The target was a DUF4833 domain-containing protein, possibly just one domain of it. The site was a largely hydrophobic surface formed by a helix, nearby strands and an aromatic loop, with basic residues alongside.

Target sequence: MPPTFSMPTKSLLFIVLTFALFATPVWAQTKDPSPINFPTPKNVDNMLFYLQRDPNTNTLIYALNLKENGNIDASSPIQVYWIRYGEQGQKKDLGYIQRKFAYGIDTKALGGDKYEFRFVSHKKLPFYLQRTHDNSYHASVTINNHTIKVNRLFVRIQGGSFWLPNVKYAEIEGIDEATGKPIVERVSVK

Starting 63-residue minibinder: MDKKEVLKKLEEAIDKLEKRKDSNDHDTKKGIKRIREMMKYLKENDDEELAEDVLDVFQFLFP

The binder's second and third helices lay against target I97 and F101, and the third also reached target R53, F162 and W163. All structures and binding changes here were computed, not observed. Mutations are always in the binder, and each variant was compared with the template, meaning the best design up to that point.

With V54L and F58V, predicted association was strongly disfavored relative to the starting design. In helix 3, binder V54 had rested on target I97 and binder F58 on target W163. The variant could not be placed reliably, so there were no new contacts to explain the loss or tie it to either mutation.

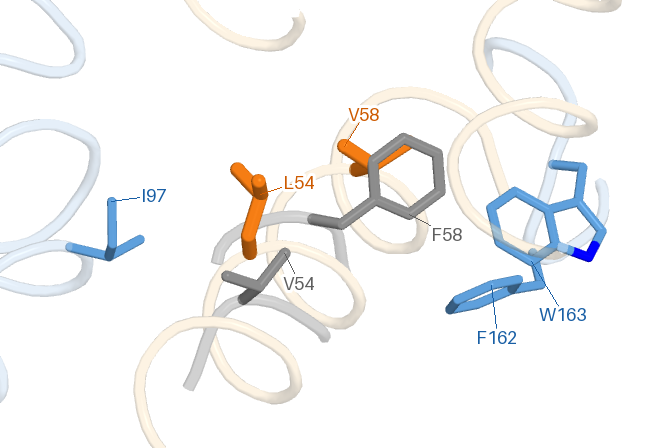
V54L and F58V by target I97, F162 and W163, with old side chains gray, new ones orange and target residues blue. Only one of the repeated predictions is pictured each time, with dashes for its possible hydrogen bonds; the discussion ignores those that don't recur across predictions.

After L50D and F58I, predicted binding improved. Binder position 50 still touched target I97, while I58 contacted target F162 as well as W163. The pose shifted: binder L10 and L17 reached target W163 and L164, binder R34 hydrogen-bonded to the backbone of target F101, and binder V54 eased off target I97. Isoleucine may have nestled better against the aromatic loop, though neither mutation was tested alone. Both entered the template.

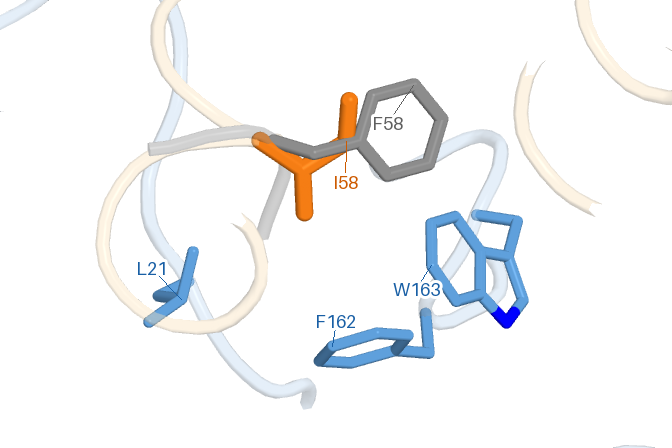
F58I with target L21, F162 and W163.

The binder with L10F and D50H was expected to bind far less avidly than the template. Binder L10, in helix 1, had leaned on target W163, and binder D50 on target I97. Two larger rings might have crowded these spots, but no dependable pose emerged to check that.

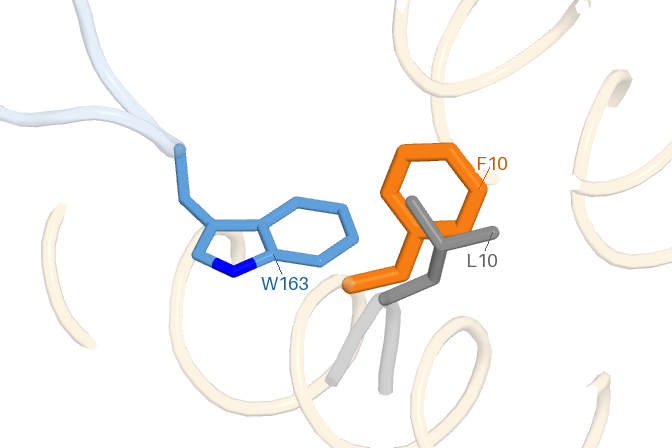
L10F next to target W163.

For R34A and D53P, the prediction was a large decrease in binding. The binder adopted a different pose. In helix 2, A34 touched target F101 but lacked the arginine's hydrogen bond, while binder P53 kept target Q98 and lost I97. Proline has no backbone NH and may have distorted helix 3, although the missing hydrogen bond could also have mattered.

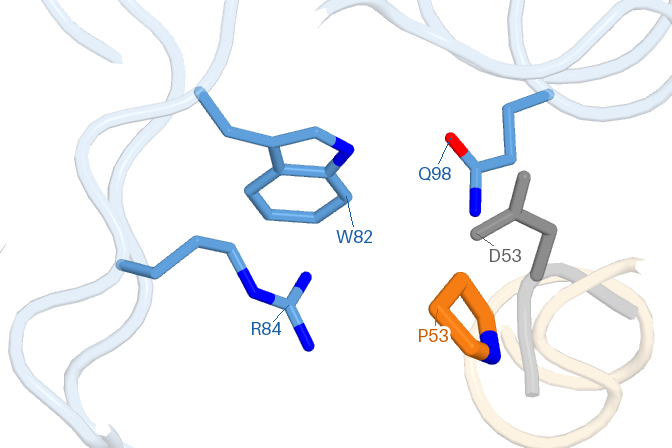
D53P with target W82, R84 and Q98.

With V54F and L61M, modelled association was strongly disfavored. Binder F54 pressed on target I97, which valine had only grazed, whereas M61 lost leucine's contact with target F101. As the pose moved, binder M38 and D53 left target I97, and the salt bridge from binder E49 to target K92 broke. The bulky ring may have displaced its neighbors.

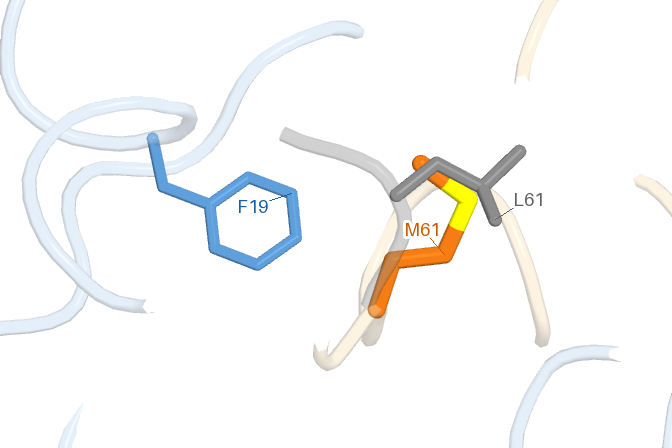
L61M near target F19.

Predicted binding improved after F60M and P63L. Binder M60 kept phenylalanine's contacts with target R53, A102, Y103 and S121 and added L51 and V155. At the C-terminus, proline had only brushed target K190, but L63 lay against target S121, V155 and V189 and made a backbone hydrogen bond to H122.

The pose shifted too. Binder V54 reached target W163, and binder D56 traded side-chain contacts with target Y103 for packing on W82 and a salt bridge to R84, while binder D50 left target I97. Flexible aliphatic side chains plausibly let this end settle more closely. The pair was carried forward together.

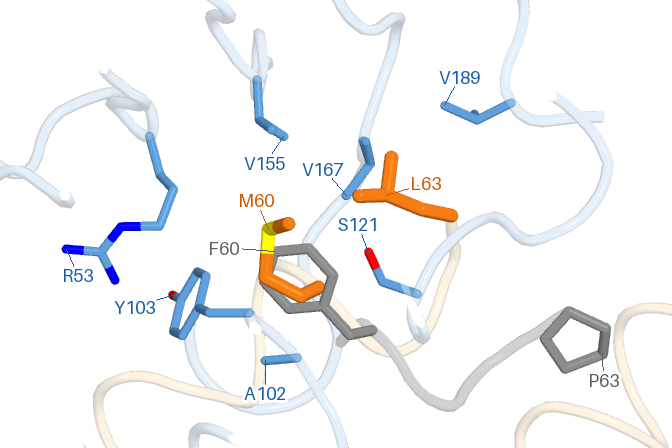
F60M and P63L among target R53, A102, Y103, S121, V155, V167 and V189.

The L55F binder was expected to bind about as avidly as the template. Either side chain at this helix 3 position lay against target F162 and W163. Binder I58 lost target F162, and binder Q59 lost a hydrogen bond to target R53. The ring found no new partner, and leucine stayed.

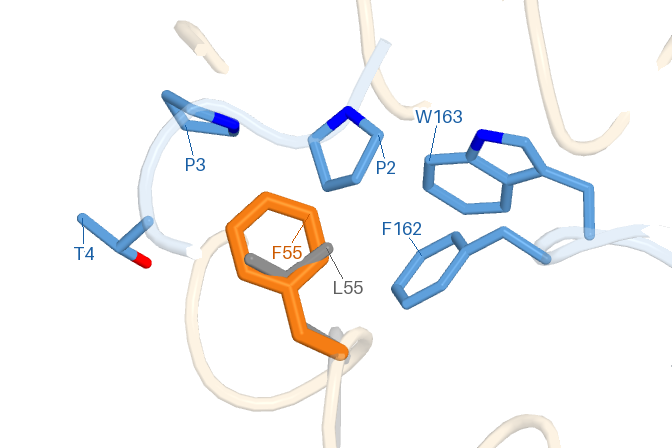
L55F with target F162, W163 and P2 to T4.

For M38L, the computed change in binding was an increase. This helix 2 position contacted target I97 and F101 both before and after, so branched, less flexible leucine may simply have fitted them better. Binder Y41 gained target F101 as binder E37 lost it, and binder R34 moved its hydrogen bond to the backbone of target S121. The gain came despite binder R20 approaching the like charge of target K190 and binder Q59 losing its bond to target R53. M38L joined the template.

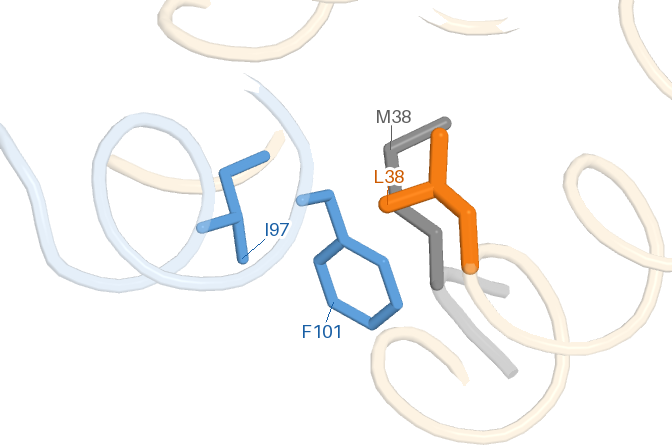
M38L against target I97 and F101.

With D27S and Q59P, predicted association was on par with the template. Binder S27 touched target K190, which aspartate had only skimmed, and P59 kept glutamine's contact with target I157. Binder R20 moved away from target K190. Proline was perhaps tolerated because it sat near the end of helix 3. Neither mutation was kept.

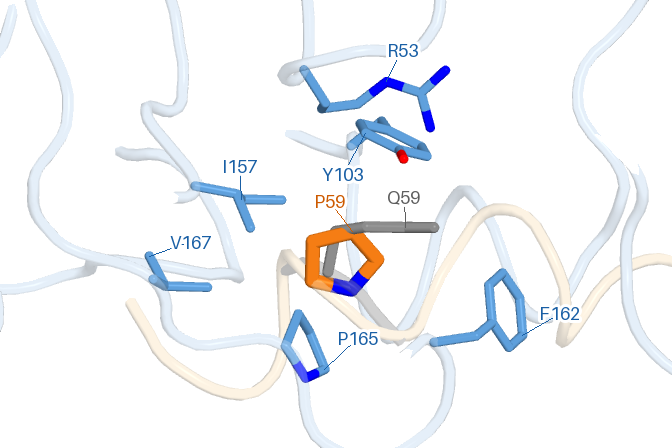
Q59P near target R53, Y103, I157, F162, P165 and V167.

After K43R, modelled binding was essentially unchanged. Neither side chain at this helix 2 position made lasting contact with the target, and the charge was conserved, so the template kept its lysine.

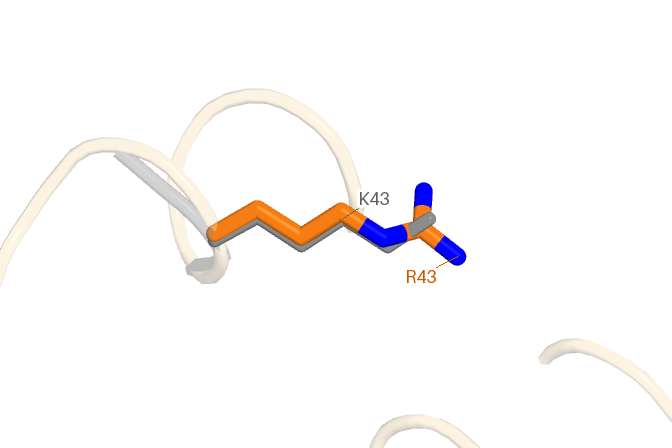
K43R, with no target residue close enough to draw.

The binder with E37A and L55F was predicted to bind about as avidly as the template. Binder position 37 only grazed target F101 either way, and F55 again covered target F162 and W163. Binder D50 regained target I97, while binder I58 lost target P165. The glutamate looked dispensable, but neither mutation was adopted.

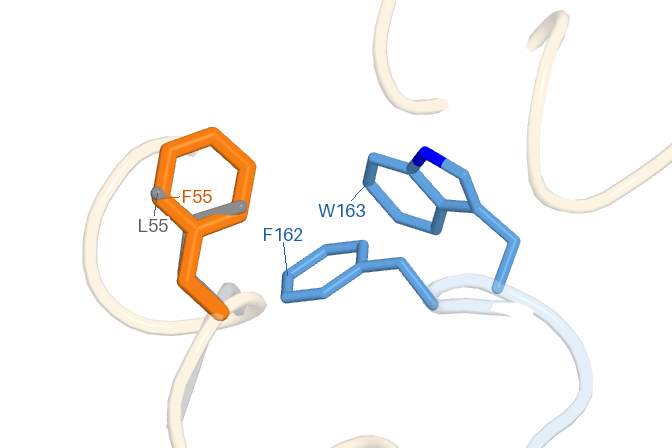
L55F beside target F162 and W163.

For D56S, the prediction was a decrease in binding. Binder D56, in helix 3, had formed salt bridges with target R53 and R84 and packed against W82. Serine kept the hydrogen bond to target Q98 and the backbone bonds to target R53 and Y103, but lost both salt bridges and the W82 contact, and the pose shifted. This single change suggested that the carboxylate supplied something a hydroxyl could not.

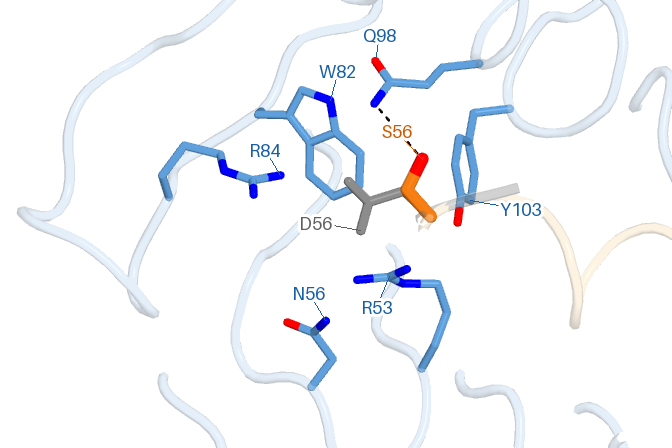
D56S among target R53, N56, W82, R84, Q98 and Y103.

With D56R and L61K, computed association was strongly disfavored. No trustworthy pose was found. Arginine at binder position 56 would presumably have been repelled by the two target arginines that aspartate had paired with. Lysine also put a charge where binder L61 had lightly touched target F101, so either could have contributed.

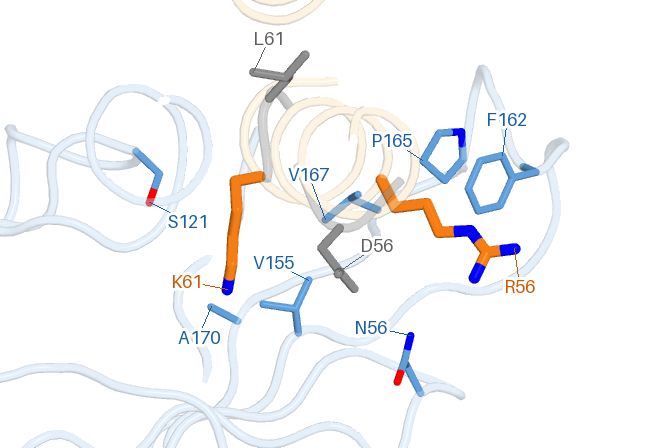
D56R and L61K with target N56, S121, V155, F162, P165, V167 and A170.

Predicted binding fell sharply after L10F and L61E. Binder L10 had contacted target W163 and binder L61 had skirted target F101, but the variant had no reliable placement. Both variants containing L10F fared badly, as did all three altering L61, yet each included another mutation, so neither position was singled out.

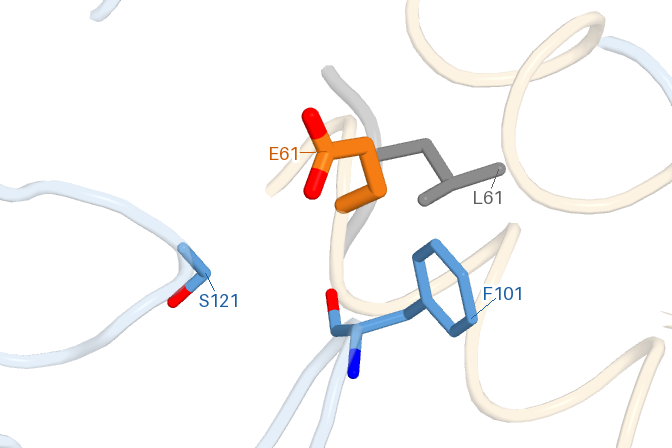
L61E near target F101 and S121.

The binder with Y41F and D56G was expected to bind much less avidly than the template. In helix 2, F41 kept tyrosine's contacts with target Y96, I97 and F101. Of the aspartate's network, G56 retained only the backbone bond to target Y103, and binder M60 lost target L51. Given the serine result, glycine was the likelier cause, and it may also have loosened the helix.

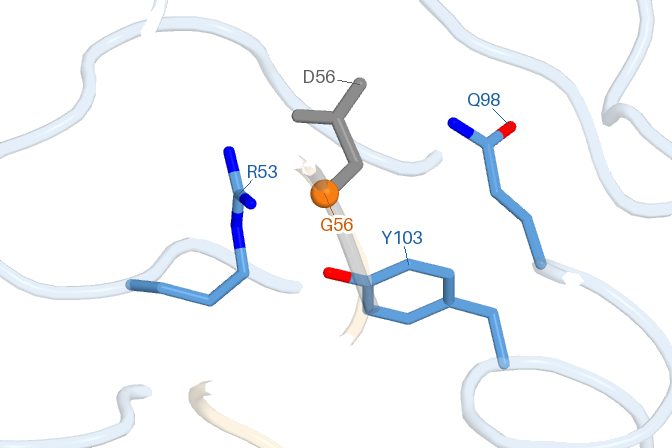
D56G with target R53, Q98 and Y103.

For D53W and L63F, the modelled change was a large decrease in binding. Binder W53 kept target Q98 but exchanged I97 for K92 and G95. Binder F63 kept target S121 and the backbone bond to H122, gained packing on H122, A170 and V189, and lost V155. Binder M60 again lost target L51. The rings may have been too large to seat well, though the contacts did not clearly explain so large a drop.

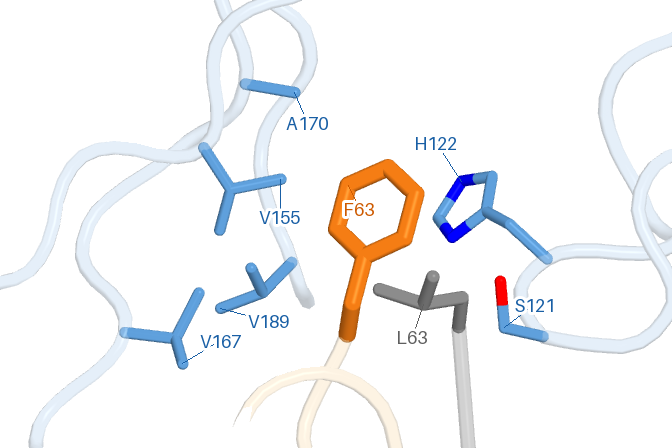
L63F among target S121, H122, V155, V167, A170 and V189.

The best design overall was therefore the template carrying M38L, L50D, F58I, F60M and P63L. It had a confidently modelled interface and was predicted to bind far better than the starting design.

Final sequence: MDKKEVLKKLEEAIDKLEKRKDSNDHDTKKGIKRIRELMKYLKENDDEEDAEDVLDVIQMLFL

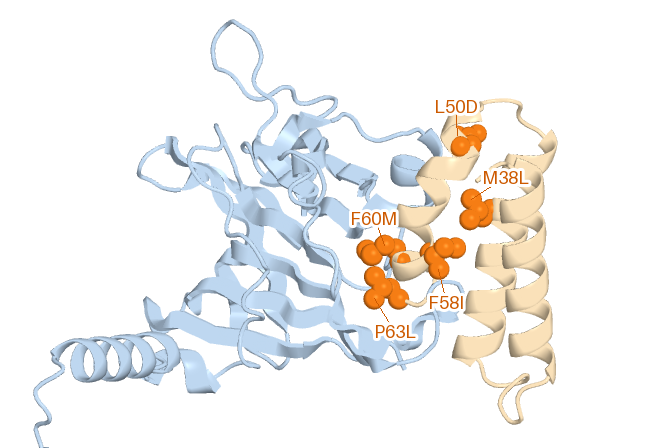
The final complex, with the target pale blue, the binder pale orange and side chains differing from the start as orange spheres.

For this target, the predictions favored aspartate at binder position 56, facing target R53 and R84, with mostly medium-sized hydrophobic side chains elsewhere. Leucine beat methionine at binder position 38, covering target I97 and F101 alongside binder Y41 and V57. Binder L10, V54, L55 and I58 gathered around target W163, and position 55 took leucine or phenylalanine about equally well. Binder M60 and L63, favored as a pair, covered the patch around target S121 and V155.

The predictions argued most directly against removing the acid at binder position 56. With less certainty, since these mutations came in pairs, they also disfavored larger residues at binder positions 10, 54 and 63, proline or tryptophan at 53, and replacing binder R34 or L61. The substitutions tried at binder positions 27, 37, 43 and 59 made little predicted difference.